# Mutations in a minibinder against a Gordonia DUF222 protein

The target is a DUF222 domain-containing protein from Gordonia, and the sequence used may represent a single domain of it.

Target sequence: MATRTTVRTEFLCDVYTCALEGGIGYWSTCTDYRWSSDPRATVEESSGDPHVITLDTIARGVNSIVNGAAMIPDVQRRRIAAAVRTHDAETIDATDADAIVQAALFGSLVYG

Starting binder, 77 residues: GLSGKVGKYKAHYDEESRTIFMSYNGKKESVNTDKPSREVLDEIHEAVDELRPPGSDIQDALKFLYMLRLLLRAIRQ

Predicted starting complex, target first:
């Protein structure tokens, strides 16, 4: 994992905890969750497909939303991009954190 | 006062001490809120990790953590 700035890491951590604690539970079941020194979670889709979510996962989701690769609604993309530019995770709600995870895992909103 | 529970997890905020008190099945932890919210959230996560016994329901812990995030937001208004 490449070294990140403290501000960037804190932003990614906040999105990560928001997603795992409030955002993705309607389509996934968390079977392992570390939130302290080494954020890493394992979630399963209803099909049984497992996914490991780390800060790298969150970073990939954010980057794909900001660069336009992820297929999500423009209004949501712009809101997330603004939060990323200011490192302001407080404007990222559970729905936005969910979109970031789905962008990373699926390239688009599969659930919701 | 501000308080809540999820399963066997309980928490309340004491305005006099500015401290969040948490418990699980008699086991107790506390987090003082006279510091930046990020530091408080970090300590909350550590406290819940200390409260949660091995093999306990992770879903209750996730819901409790989300409730504590909302509680802290309410404290800060």

The site combines a helical surface, which includes the target's acidic E10, D14 and E21, with a neighbouring stretch that presents C30, Y33 and W35. The starting binder meets it with R38, H45 and D49 on its first helix and I58, Q59, L62, L65, Y66 and R69 on its second. All structures and binding outcomes here are computed, not measured.

## 1. Positions 38 and 46

This candidate changes R to E at position 38 and E to Y at position 46, both in the first helix. Versus the starting design, it is predicted to bind far worse. Binder R38 forms salt bridges with target E10 and D14, whereas binder E46 only grazes target W35. The mutant has no reliable modelled placement. Repulsion between E38 and the acidic pair is plausible, but the two mutations cannot be separated.

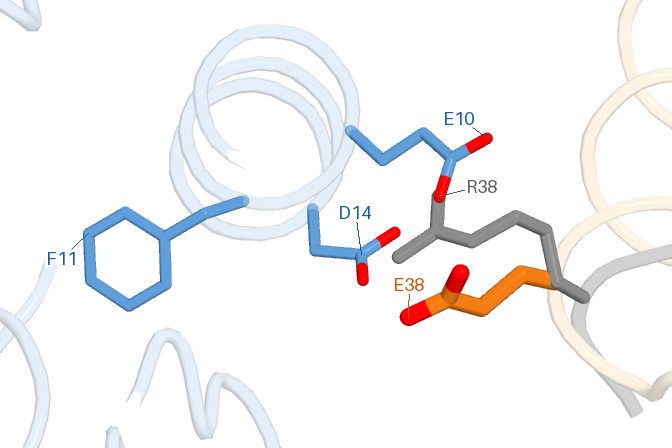
R to E at position 38 beside target E10, F11 and D14, with the old side chain gray, the new one orange and target residues blue. In every panel, a dashed line is a polar contact in that particular model; some don't hold up in repeat predictions, and the text doesn't count them.

## 2. Position 45

With H to Q at position 45, in the first helix, the prediction is much weaker binding. The histidine hydrogen-bonds to target E21 and lies against W35, and without it no dependable complex emerges. Glutamine can also donate hydrogen bonds, so that ability alone appears insufficient.

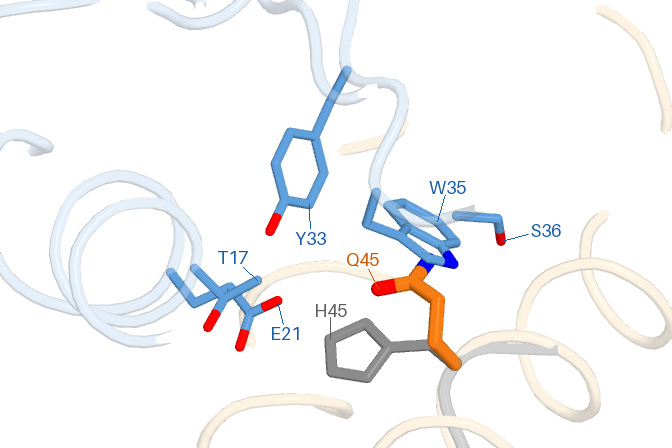
H to Q at position 45, laid onto the earlier design's pose, with target T17, E21, Y33 and W35.

## 3. Positions 38 and 46

The candidate with R to N at position 38 and E to Q at position 46 keeps roughly the same predicted affinity and is not adopted. Binder N38 merely brushes target E10, and Q46 has no lasting contact. The arginine's salt bridges therefore seem dispensable in this combination.

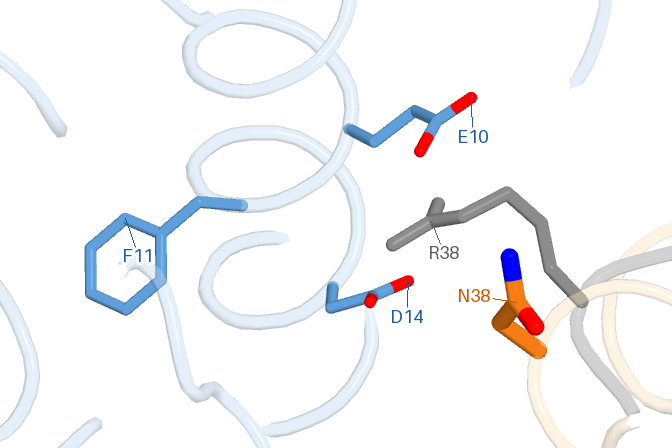
R to N at position 38, with target E10, F11 and D14.

## 4. Position 69

Versus the best design so far, R to V at position 69, in the second helix, is predicted to bind far worse. The arginine hydrogen-bonds to target T17 and pairs with the charge of E21. Valine is short and nonpolar and can do neither, which may explain why its complex is uncertain.

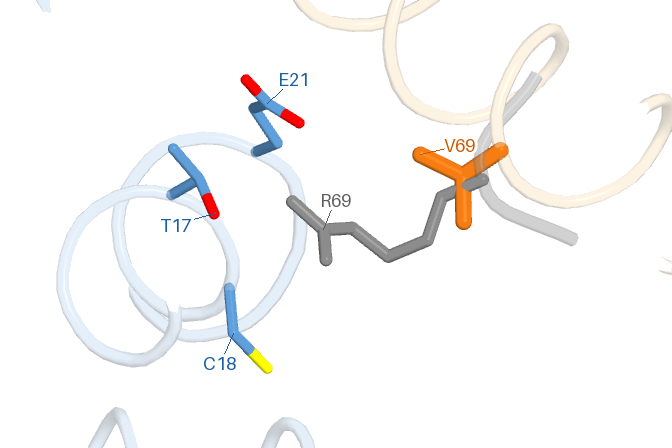
R to V at position 69, with target T17, C18 and E21.

## 5. Position 69

For R to H at position 69, the computed result is weaker binding. The decline is smaller than with valine, but the binder again lacks a trustworthy placement. Histidine is polar, yet probably lacks the reach and steady positive charge that arginine offers target T17 and E21.

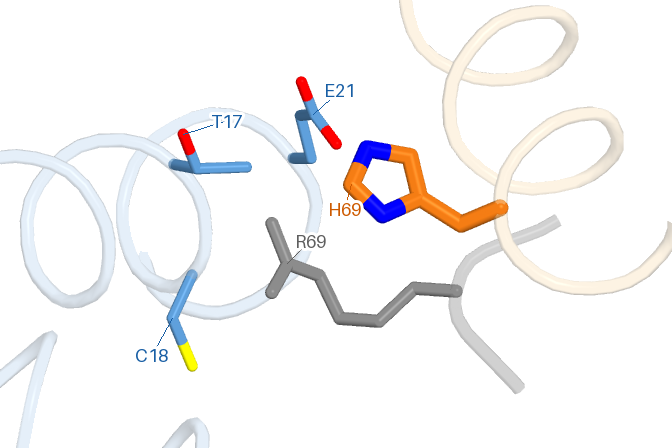
R to H at position 69, with target T17, C18 and E21.

## 6. Positions 59 and 74

The candidate with Q to N at position 59 and A to E at position 74, both in the second helix, gains predicted affinity and becomes the best design so far. Binder Q59 hydrogen-bonds to the backbone of target C30, which N59 only just reaches, and position 74 makes no steady contact in either form. Binder L62 gains packing against target E21, while H45 loses a backbone hydrogen bond to target W35 and L65 loses its contact with that residue. These shifts do not clearly explain the gain, and neither mutation can be credited alone.

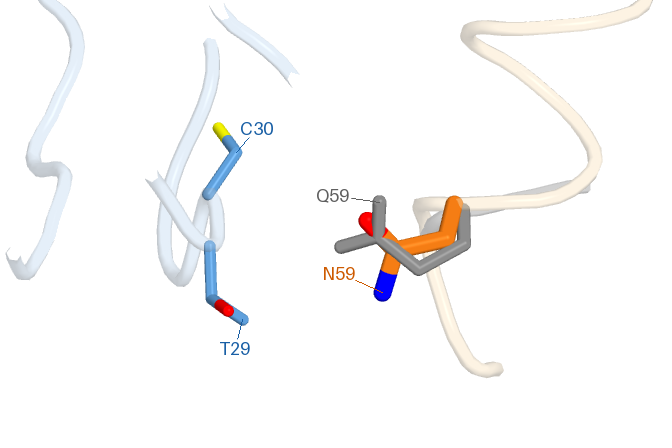
Q to N at position 59, with target T29 and C30.

## 7. Position 45

Versus the new best design, H to I at position 45 is expected to bind far worse. The histidine now rests against target T17, E21 and W35 and hydrogen-bonds to E21. The mutant cannot be placed with confidence. Isoleucine offers the carboxylate no partner, and its branched shape may fit poorly beside the tryptophan.

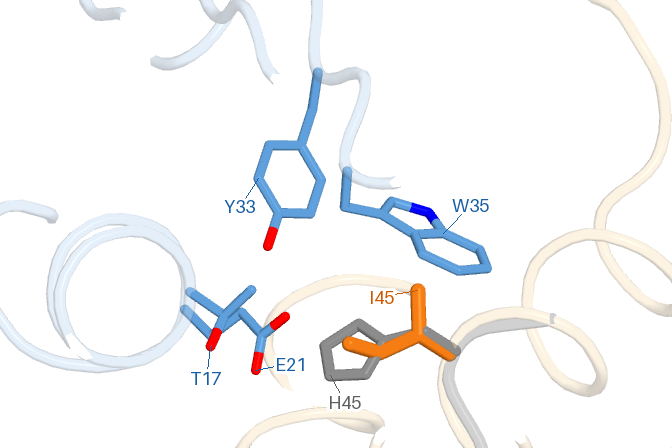
H to I at position 45, laid onto the earlier design's pose, with target T17, E21, Y33 and W35.

## 8. Positions 62 and 66

With L to N at position 62 and Y to F at position 66, both in the second helix, predicted binding falls sharply. Binder L62 sits against target E21, C30 and Y33, and Y66 against E21 and G22. No convincing complex remains. Either the polar replacement for leucine or the missing tyrosine hydroxyl could be responsible.

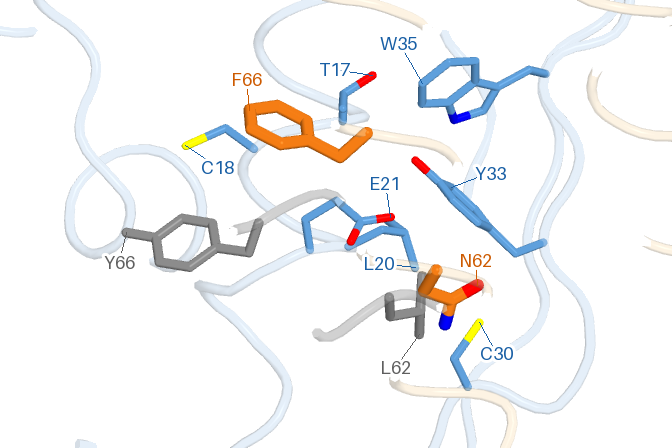
L to N at position 62 and Y to F at position 66, with target residues including E21, C30 and Y33.

## 9. Positions 62 and 69

The candidate with L to M at position 62 and R to L at position 69 loses much of its predicted affinity. Its placement is unresolved. Methionine keeps position 62 hydrophobic, but L69 cannot reproduce the arginine's bonds to target T17 and E21. The single mutations at 69 make that loss a likely cause, leaving the effect of methionine unknown.

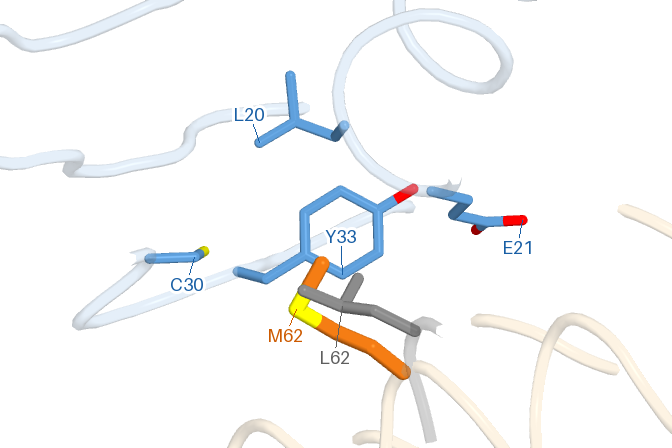
L to M at position 62, with target L20, E21, C30 and Y33.

## 10. Position 58

Versus the best design so far, I to M at position 58, in the second helix, is predicted to bind equally well. Isoleucine contacts target C30, D32 and Y33, and methionine retains C30 and Y33. Either hydrophobic side chain seems able to cover this patch, and isoleucine stays.

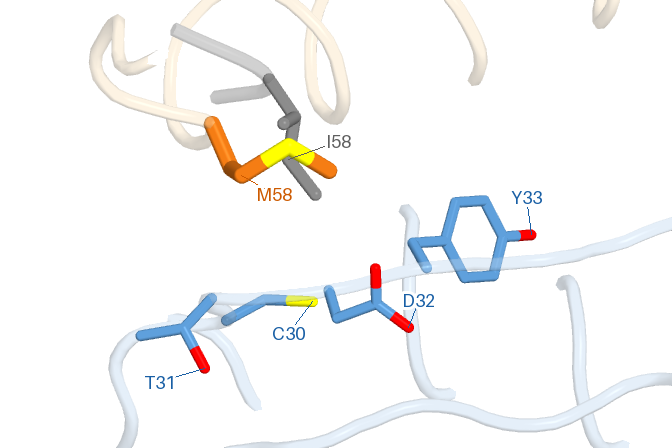
I to M at position 58, with target C30, T31, D32 and Y33.

## 11. Position 10

For K to E at position 10, in the binder's second strand, the prediction is stronger binding, and the mutation is carried forward. Neither side chain makes steady contact with the target, so the contacts do not explain the gain. An effect on the binder's own fold is possible.

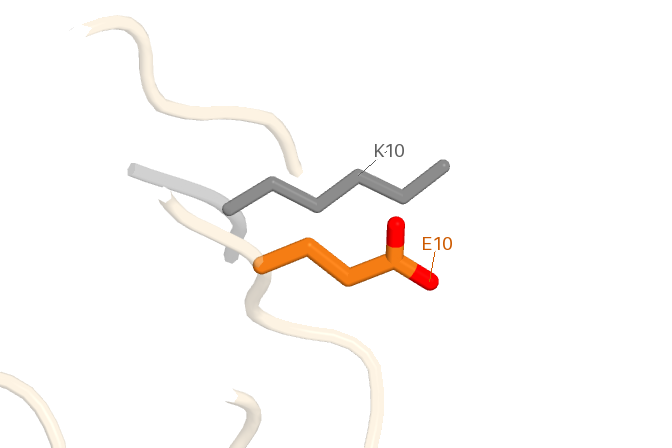
K to E at binder position 10, with no target residue close enough to be drawn.

## 12. Position 65

The candidate with L to K at position 65, in the second helix, holds its predicted affinity and is not kept. Both side chains lie against target E21. Lysine forms no salt bridge with it, suggesting that a nearby positive charge is not enough.

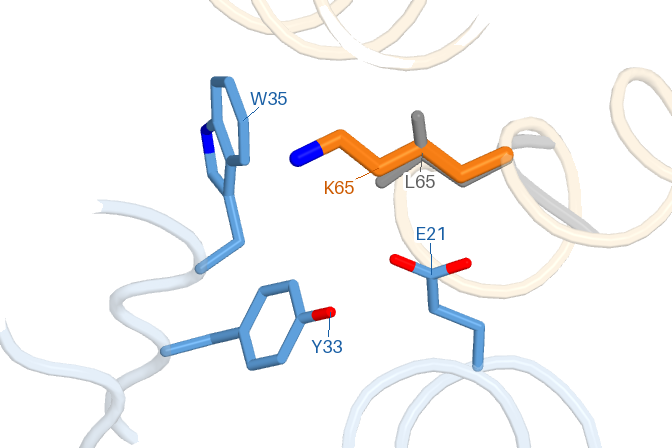
L to K at position 65, with target E21, Y33 and W35.

## 13. Position 38

Versus the best design so far, R to H at position 38 is modelled to bind far worse. Arginine's packing and salt bridge with target E10 give way to a glancing contact with D14, and binder D49 loses a hydrogen bond to target W35. Because the earlier N38 candidate tolerates losing the salt bridges, charge is an incomplete explanation. The ring's shape or the changed background may matter.

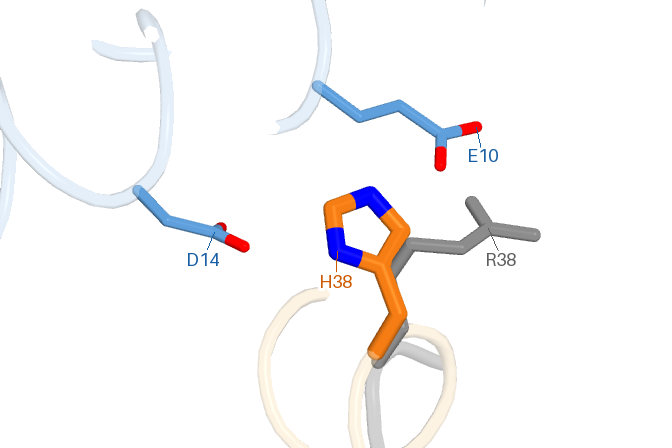
R to H at position 38, with target E10 and D14.

## 14. Position 45

With H to R at position 45, predicted binding is far stronger, giving a new best design. Histidine's hydrogen bond to target E21 is replaced by a salt bridge. Arginine also hydrogen-bonds to target T17 and lies against T17 and W35, while binder N59 gains packing on target C30. A long, positively charged side chain with a flat tip appears to serve the acid and the tryptophan together, as glutamine and isoleucine could not.

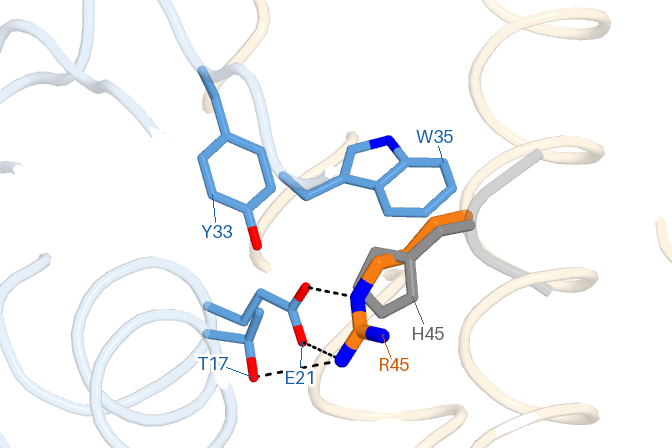
H to R at position 45, with target T17, E21, Y33 and W35.

## 15. Position 59

The candidate with N to F at position 59 suffers a large loss of predicted affinity. Asparagine by now lies against target C30 and hydrogen-bonds to its backbone. Phenylalanine makes no lasting contact, and binder I58 loses target Y33. This exposed backbone seems to suit an amide better than a bulky nonpolar ring.

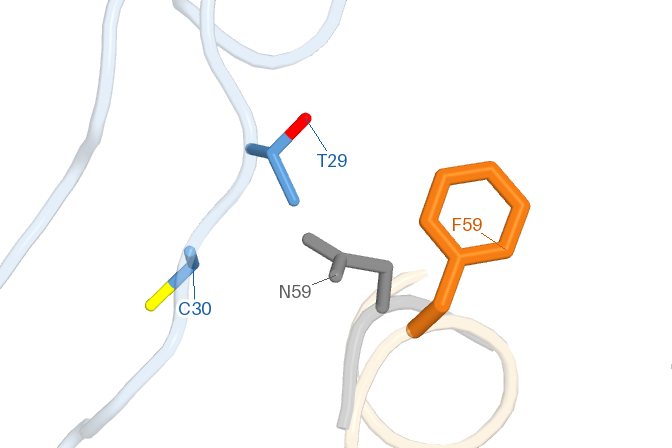
N to F at position 59, with target T29 and C30.

## 16. Position 65

Versus the best design so far, L to Q at position 65 is predicted to bind about as well, and leucine stays. Glutamine keeps the contact with target E21 and adds a hydrogen bond to it. However, binder R69 loses its salt bridge to E21 and N59 its packing on target C30, so the changes may cancel.

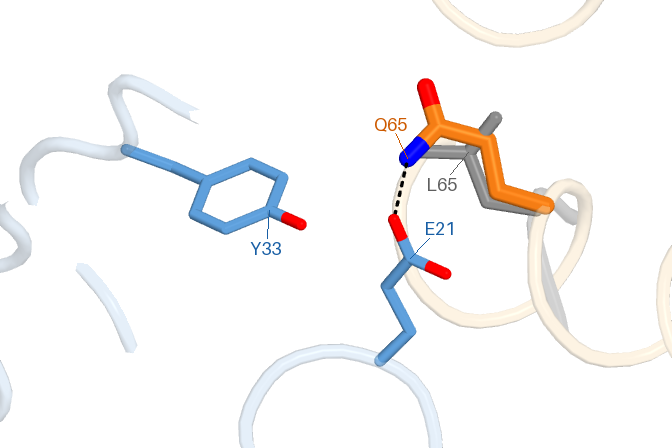
L to Q at position 65, with target E21 and Y33.

## 17. Positions 46 and 62

For E to P at position 46 with L to G at position 62, the computed result is much weaker binding. Binder E46 lies against target W35, and L62 against E21, C30 and Y33. The mutant gives no credible complex. Proline and glycine both tend to destabilize helices, and glycine also removes the leucine's packing, so either could contribute.

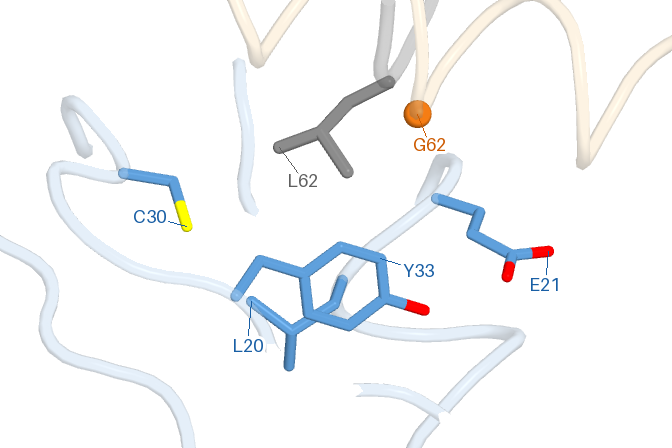
L to G at position 62, with target L20, E21, C30 and Y33.

## 18. Position 65

The candidate with L to I at position 65 retains similar predicted affinity and is not adopted. Isoleucine rests on target E21 as leucine does, although binder Y66 loses contact with target A94. Position 65 again appears tolerant.

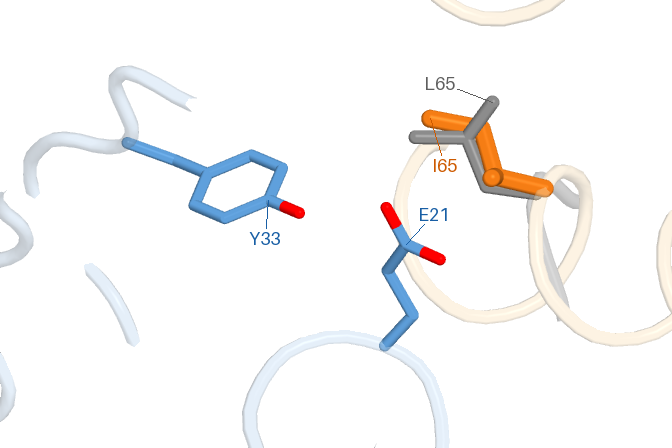
L to I at position 65, with target E21 and Y33.

## Final design

The best design overall is candidate 14, which carries K to E at position 10, H to R at position 45, Q to N at position 59 and A to E at position 74. It is predicted to bind far better than the start, with a confidently modelled interface.

Final sequence: GLSGKVGKYEAHYDEESRTIFMSYNGKKESVNTDKPSREVLDEIREAVDELRPPGSDINDALKFLYMLRLLLREIRQ

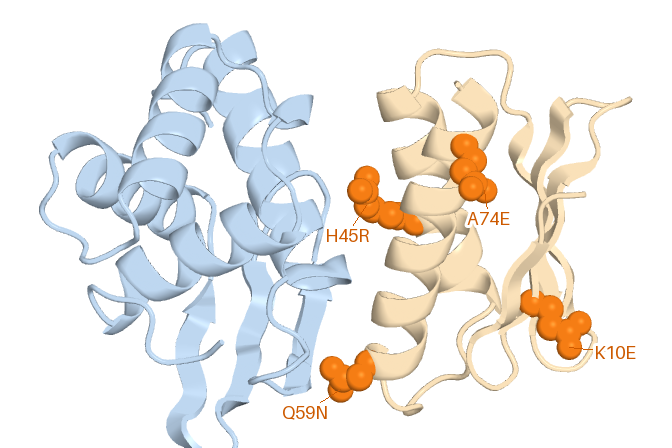
The final complex, with the target pale blue, the binder pale orange and side chains that differ from the start as orange spheres.

## What the predictions favor

The predictions favor arginines at binder positions 45 and 69, each forming a salt bridge with target E21 and a hydrogen bond to T17, with R45 also resting on W35. They disfavor glutamine or isoleucine at 45 and valine or histidine at 69. Binder R38 pairs with target E10 and D14. Histidine there is unfavorable, although asparagine is tolerated alongside Q46.

Target C30 and Y33 suit hydrophobic cover from binder L62 and from isoleucine or methionine at 58, while the C30 backbone favors an amide at 59 over phenylalanine. Binder L62 and Y66 are reasonable to retain, although neither is mutated alone, and helix-breaking residues at the interface are best avoided. Position 65 accepts leucine, isoleucine, lysine or glutamine. Glutamates at binder positions 10 and 74 accompany predicted gains without steady target contact, and only the one at position 10 is tested in isolation.